The binder covered a patch of 2-keto-4-pentenoate hydratase made mostly of loops and strands, where prolines and phenylalanines lay among polar side chains and exposed backbone. All structures and binding effects described here were computed, not measured in a laboratory.

The target sequence was: MSGMTAIEKLAERFAKASREGARIPLAKLEAEGLIPGTLAEGMAAQRDFAGYWGKPVAGWKLAIRPDGEAVGAPMFDCCEVNEANVASFPLHGTEGIEVEICFTLSADIPAAAEGPLTRADLMRYIDEVHLGVELLRYRLAEKNQVPFPLFLADRLANHGFAIGPQVDKGIVEVFAGNGDTLPQLVVTEESVELFSATVKHPNVDPLAPLLAFANGALNTGGILKTGNVVTTGSLCGALPGTLSVDTHIRLGSVGAFTLSGPKE

The starting design, a helical minibinder of 81 residues, was: MSYFQEADEKKEELDEEEIIEVFRLAAERAREKGYDEAAETFEEAAELVEENGLSDEVWYYVLEMYPEDLAEVLREYVRRK

The two are predicted to dock like this:
Amino acid sequence: MSGMTAIEKLAERFAKASREGARIPLAKLEAEGLIPGTLAEGMAAQRDFAGYWGKPVAGWKLAIRPDGEAVGAPMFDCCEVNEANVASFPLHGTEGIEVEICFTLSADIPAAAEGPLTRADLMRYIDEVHLGVELLRYRLAEKNQVPFPLFLADRLANHGFAIGPQVDKGIVEVFAGNGDTLPQLVVTEESVELFSATVKHPNVDPLAPLLAFANGALNTGGILKTGNVVTTGSLCGALPGTLSVDTHIRLGSVGAFTLSGPKE
Amino acid sequence: MSYFQEADEKKEELDEEEIIEVFRLAAERAREKGYDEAAETFEEAAELVEENGLSDEVWYYVLEMYPEDLAEVLREYVRRK
């Protein structure tokens, strides 16, 4: 009865851990030979996880590794601000939050083999730019103290994403260029300040991870689809927010909103 | 103040040679704790800075992955400086 590949078994384990609210010890995965050895295997586990999880991909978090290779992780649980400018995230268990700039896609981005795209080409695939928050939850007991392909298989700890208000696209060029004043980000839980600083994007250009992924070997096509939200890196790192109380996010004059967790 | 914010602020007090030293020290400390993946990341980051200079890409990758480990080493380093 063990006709499943190691990657299929790993994906099933992540789905089980997610449903049960459990974490998987690294030693258990090592003992069973389930550690992915490559970035492609890590992302294959994400693909197989989607089948066990049974929800469509709503978006992608994208990052560039220090060696320049871009990776992505699917986001399944996204929410949007309502008319009161509140995004209500439905899942319990949030362990951290990351404030980001994100993009909605107006069309499917082609496989890298059909490219490359220039930055100008990529802009034609961007519909709206939003302020947003990535929600984090680890499914590994050791969190990110594991081989990177395994952390990638854990979707880089993505729990979901809150799409905040649409913002002026010019903020992308403010981060990407030099000479304009970078905005100050303030994040508070009720009256407690979690973060306050002038911020940069970790890749300078907020589009850089999307461009790198779009042109990279891991974009085999059918990944970045119309209507997906794409987010490309935290302005503030991982803050210790759990959504037990409302969180207010303000990025200078660019935008602001309230993030709310499940009520119970 | 978050570890991310603390480290990012303390980084501004250091030049590139000092950042390389911080990454090397962080790698040594991670190895002593048995955190081999973190140690390899800090070692690789140090090598990249030596070869290419410090970039925001390298800095923020390390800071996002290991903010507490980095902040602790930075705190000690800046204090002794």

The first candidate, Phe4Leu/Asp69Tyr, was predicted to loosen the binder's grip relative to the start. Phe4, in the binder's first helix, had rested against target Cys236 and Gly237, while Asp69, in the fifth, only grazed target Gln145. The variant could not be placed reliably on the target. Losing the aromatic ring was a plausible cause, but Tyr69 may have contributed.

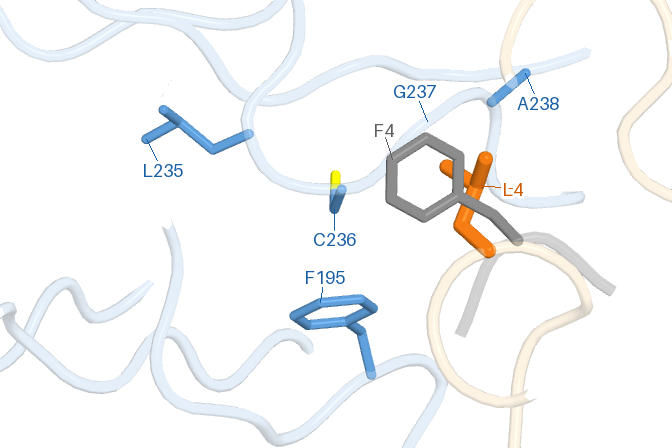
Phe4Leu is overlaid on the earlier pose near target Cys236 and Gly237, with the old side chain gray, the new one orange and target residues blue. The close-ups each come from a single predicted structure, whose polar contacts are dashed; only those that persist from model to model count as bonds in the text.

The Gln5Val variant, modelled with the target, seemed a weaker binder. Gln5, in the first helix, had lain against target Phe195 and hydrogen-bonded to the backbone of target Ser196. No dependable pose emerged, but valine's short, nonpolar side chain could not have supplied that bond.

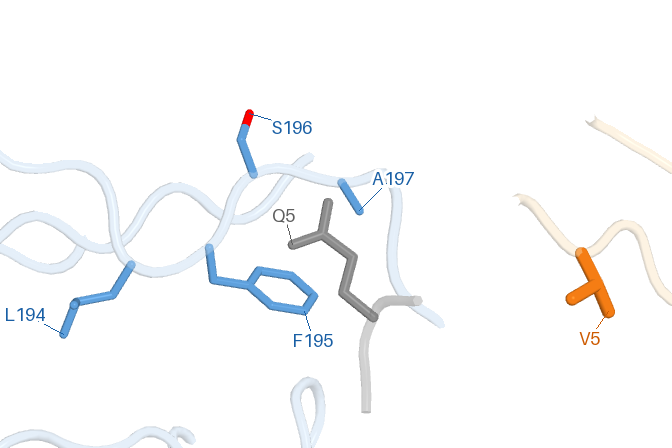
Gln5Val is overlaid on the earlier pose beside target Phe195 and Ser196.

Phe4Pro weakened predicted binding and left the binder's placement uncertain. Proline removed the aromatic ring that had covered target Cys236 and Gly237 and, lacking a backbone amide hydrogen, may also have disturbed the first helix.

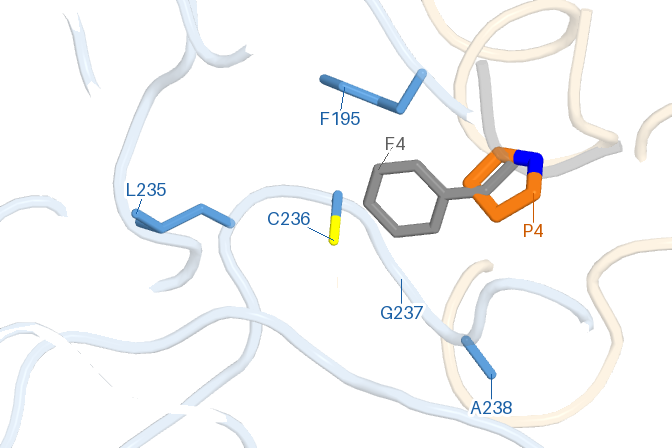
Phe4Pro is overlaid on the earlier pose by target Leu235, Cys236 and Gly237.

After Met65Ser, the binder was expected to hold more loosely. Met65, in the fourth helix, had nestled against target Phe148 and Phe151, its backbone hydrogen-bonded to target Asn144. The new contacts were unresolved, but serine was probably too small and polar to replace a flexible, greasy chain against aromatic rings.

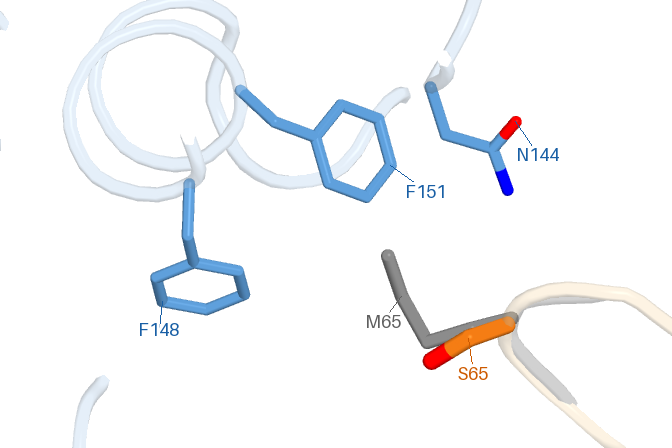
Met65Ser is overlaid on the earlier pose with target Asn144, Phe148 and Phe151.

In the calculations, Phe4Val appeared to compromise binding, again without a trustworthy pose. Valine retained hydrophobic character but offered less surface and suits helices poorly. Together with the leucine and proline candidates, this suggested that the target loop at Cys236 and Gly237 preferred a broad, flat ring.

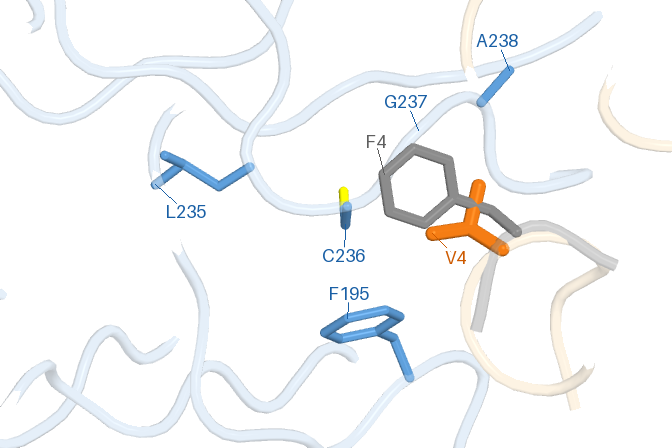
Phe4Val is shown near target Phe195, Cys236 and Gly237.

Tyr35Asn/Met65Asp was a predicted loss for binding. Tyr35, in a binder loop, had leaned on target Gln145, and position 65 now carried a charge where methionine had met the target's phenylalanines. With no reliable pose and both positions changed, blame could not be assigned, although the result agreed with Met65Ser.

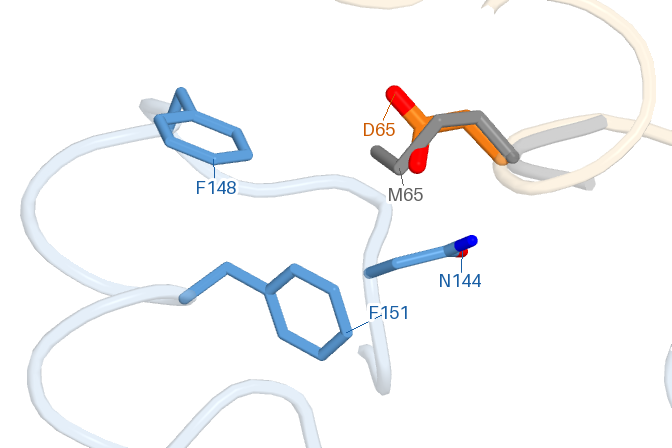
Met65Asp is overlaid on the earlier pose beside target Phe148 and Phe151.

With Leu48Ala, the modelled grip loosened and the pose became uncertain. Leu48, in the third helix, had only brushed target Pro66, so its contacts explained little. The larger side chain may have helped support the binder's own fold.

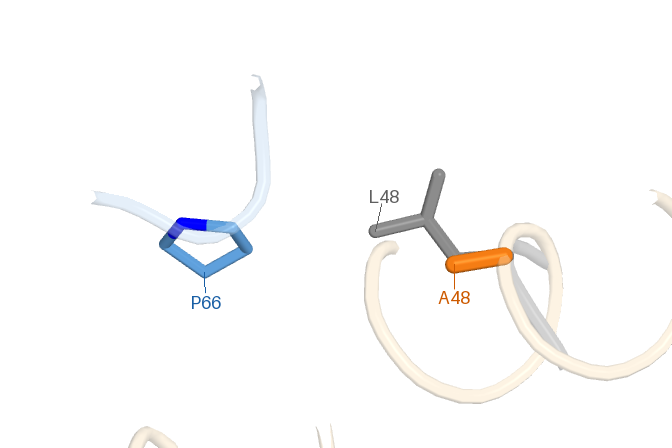
Leu48Ala is shown with target Pro66.

The Glu37Leu/Glu57Gln variant seemed about equal to the starting design in predicted binding and was not kept. Glu37, in the third helix, had lain against target Val146 and Pro147, while Glu57, in the fourth, skimmed target Pro202 and Asn203. Neither charge appeared essential, though the variant's placement was too uncertain to interpret.

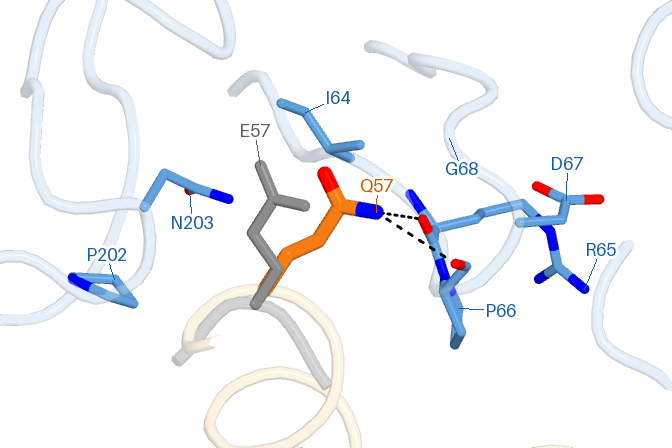
Glu57Gln is shown among target Ile64, Arg65, Pro202 and Asn203.

Glu12Gln had essentially no effect on computed binding. Neither the acid nor the amide at this first-helix position made steady contact with the target, which fitted the outcome. The starting sequence remained the best design so far.

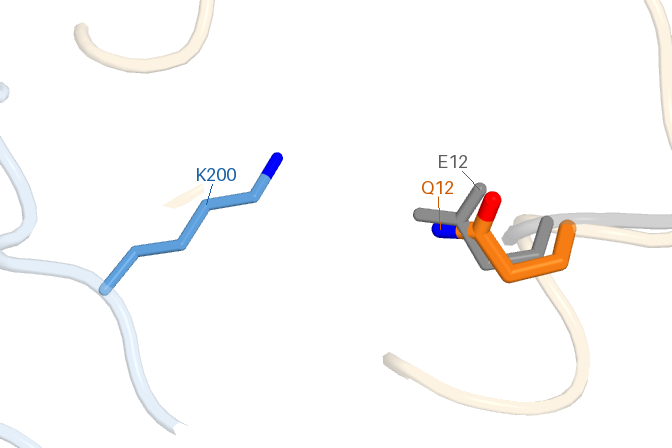
Glu12Gln is shown with target Lys200.

After Glu64Asp, the binder was predicted to bind more tightly, and this became the best design so far. Glu64, in the fourth helix, had hydrogen-bonded to the backbone of target Ser234, whereas the shorter aspartate kept the charge but merely grazed target Gly237. These contacts did not explain the gain. Later candidates all carried Asp64.

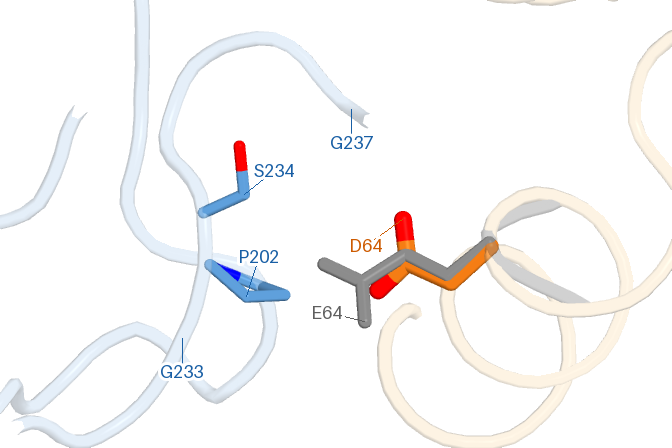
Glu64Asp is shown near target Ser234 and Gly237.

By prediction, Tyr35Arg/Ala38Leu appeared to compromise binding severely. Tyr35 had pressed against target Gln145, which Ala38, in the third helix, scarcely reached. A flexible cation replacing the ring, or leucine crowding a space suited to alanine, could have been responsible, but no reliable pose distinguished these possibilities.

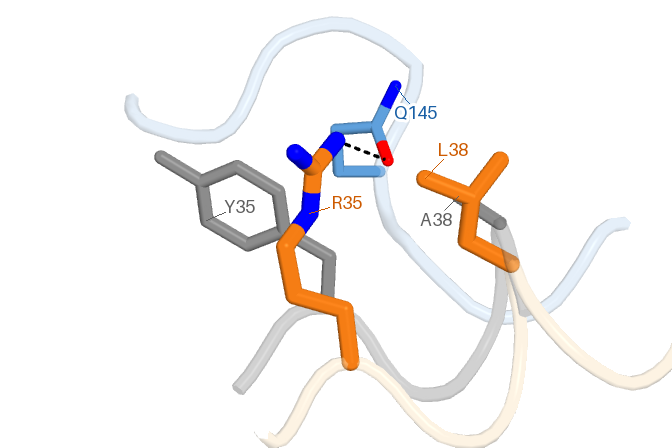
Tyr35Arg/Ala38Leu is shown around target Gln145.

Gln5Leu/Asp56Pro was a large loss for modelled binding, with no settled pose. Leucine could not reproduce Gln5's hydrogen bond to target Ser196. Proline removed the charge behind Asp56's salt bridge to target Lys200 and may have strained the fourth helix. Either substitution could have done the damage.

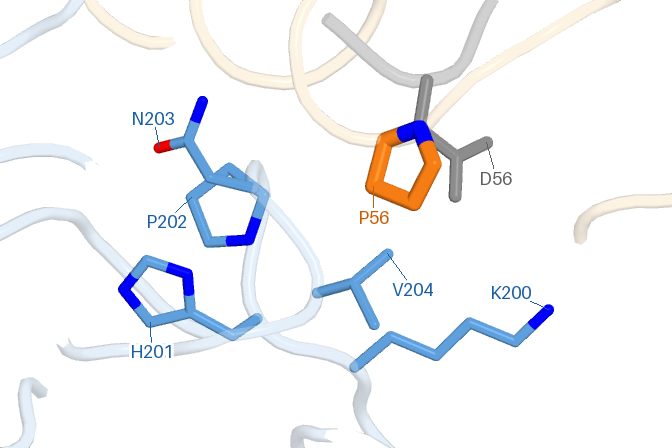
Asp56Pro is shown beside the target stretch from Lys200 to Val204.

The predicted grip of the Leu48Gly/Tyr60Asn variant loosened sharply, and its placement was unclear. Tyr60, in the fourth helix, had rested on target Pro202, and asparagine offered less nonpolar surface. Glycine at position 48 removed the side chain near target Pro66 and may have destabilized the third helix.

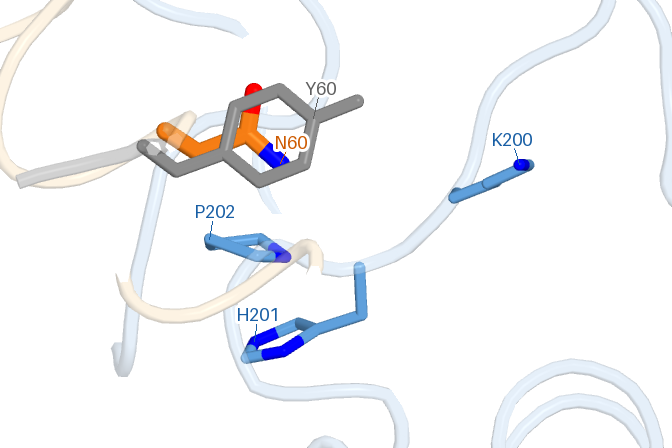
Tyr60Asn is shown with target Lys200, His201 and Pro202.

Modelled with the target, Leu48Tyr/Tyr60Met seemed a far weaker binder. Both positions stayed bulky, so bulk alone was apparently insufficient near target Pro66 and Pro202. No dependable pose separated the substitutions, but every candidate that replaced binder Leu48 had fared worse.

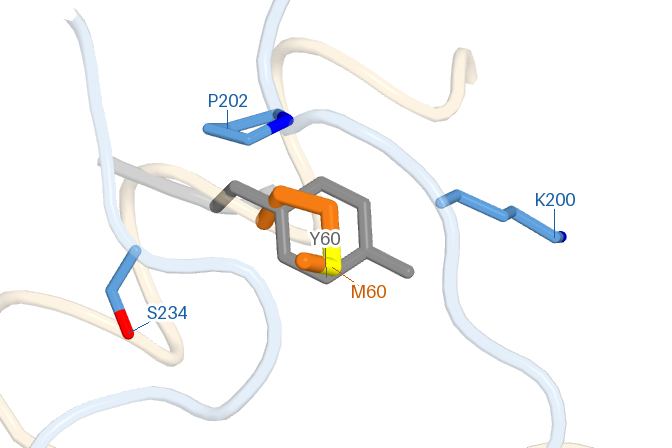
Tyr60Met is shown near target Lys200, Pro202 and Ser234.

Glu57Asn/Asp69Glu greatly improved predicted binding and became the best design so far. Where Glu57 had only skimmed the surface, the shorter, neutral Asn57 sat against target Ile64 and hydrogen-bonded to target Asn203 and the backbone of target Arg65. An amide can donate as well as accept hydrogen bonds, and the earlier neutral candidate containing Gln57 hinted that length mattered too. Glu69, reaching farther than aspartate, turned a glancing contact with target Gln145 into a hydrogen bond, so neither substitution could take sole credit. Elsewhere, binder Asp56 gained contact with target Val204, binder Tyr66 lost its contact with target Gln145, and binder Glu44 approached the like-charged target Asp67.

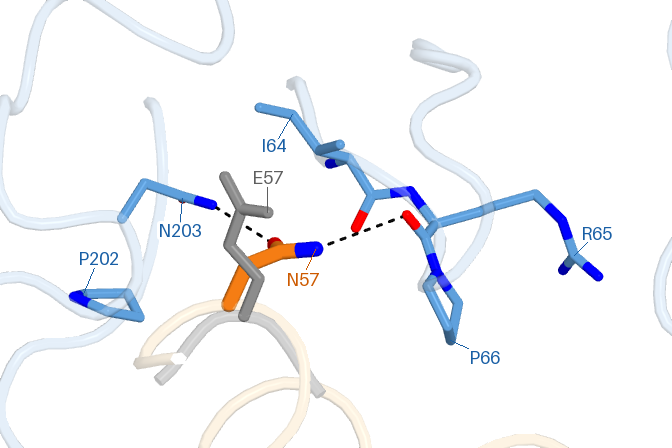
Glu57Asn is shown among target Ile64, Arg65 and Asn203.

After Gln5Ser/Tyr60Phe, the binder was expected to bind more loosely than the best design so far. Phe60 lay against target Lys200 and Pro202, just as tyrosine had in that design. Ser5, however, lost the hydrogen bond to target Ser196 and hardly reached target Phe195. The contacts therefore pointed toward position 5, though it was not isolated here.

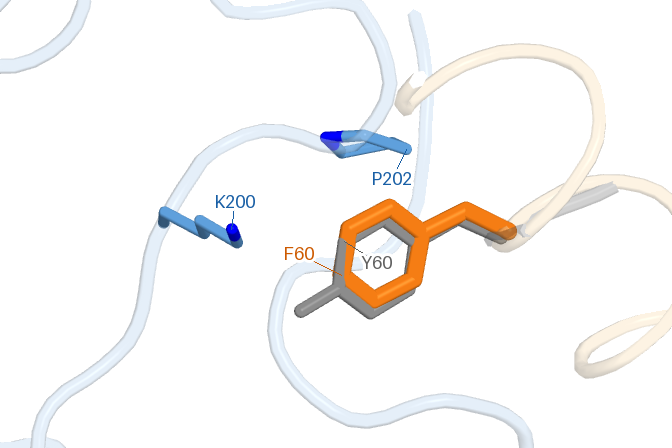
Tyr60Phe is shown beside target Lys200 and Pro202.

In the calculations, Tyr35Leu/Tyr60Ser appeared to boost binding, and both substitutions were kept. Leu35 preserved the contact with target Gln145, while Ser60 still met target Pro202 but no longer Lys200. Binder Glu37, Val58 and Tyr61 gained contacts with target Gln145, Pro66 and Phe148, respectively. Meanwhile, binder Asp56 lost its salt bridge to target Lys200, and binder Asn57 lost its bond to the backbone of target Arg65. The smaller side chains may have let the binder settle differently, although their separate contributions were unknown.

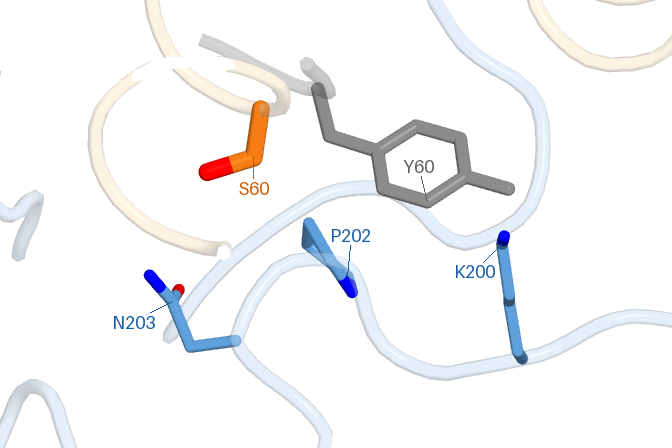
Tyr60Ser is shown with target Lys200, Pro202 and Asn203.

That candidate was the best overall, carrying Tyr35Leu/Glu57Asn/Tyr60Ser/Glu64Asp/Asp69Glu. It was predicted to bind far better than the start, with a confidently modelled interface.

Its sequence was: MSYFQEADEKKEELDEEEIIEVFRLAAERAREKGLDEAAETFEEAAELVEENGLSDNVWSYVLDMYPEELAEVLREYVRRK

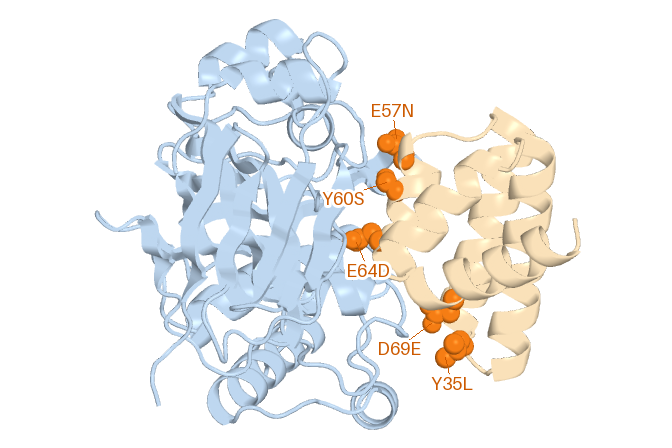
The final complex is shown with the target pale blue, the binder pale orange and the side chains that differ from the start as orange spheres.

Overall, the predictions favored keeping an aromatic ring at binder position 4 against target Cys236 and Gly237, a long polar side chain like glutamine at 5 against target Phe195, and a hydrophobic methionine at 65 beside target Phe151. Leucine was favored at 48, near target Pro66. Binder Tyr61, never substituted, also carried the modelled interface, hydrogen-bonding to target Arg65 and lying against target Pro66 and Phe148.

Around these positions, the predictions favored a short amide at 57 paired with glutamate at 69, leucine at 35 paired with serine at 60, and the shorter acid at 64. They disfavored trimming positions 4, 5, 48 or 65, and candidates that put proline or glycine into helices or combined arginine at 35 with leucine at 38. Perfect charge matching was apparently not required. In the final model, binder Asp8 formed a salt bridge with target Lys200, yet binder Lys11, Glu44 and Asp64 sat near like charges on target Lys200, Asp67 and Glu98, respectively. What the predictions seemed to favor most was snug packing, supported by polar side chains of a length suited to their partners.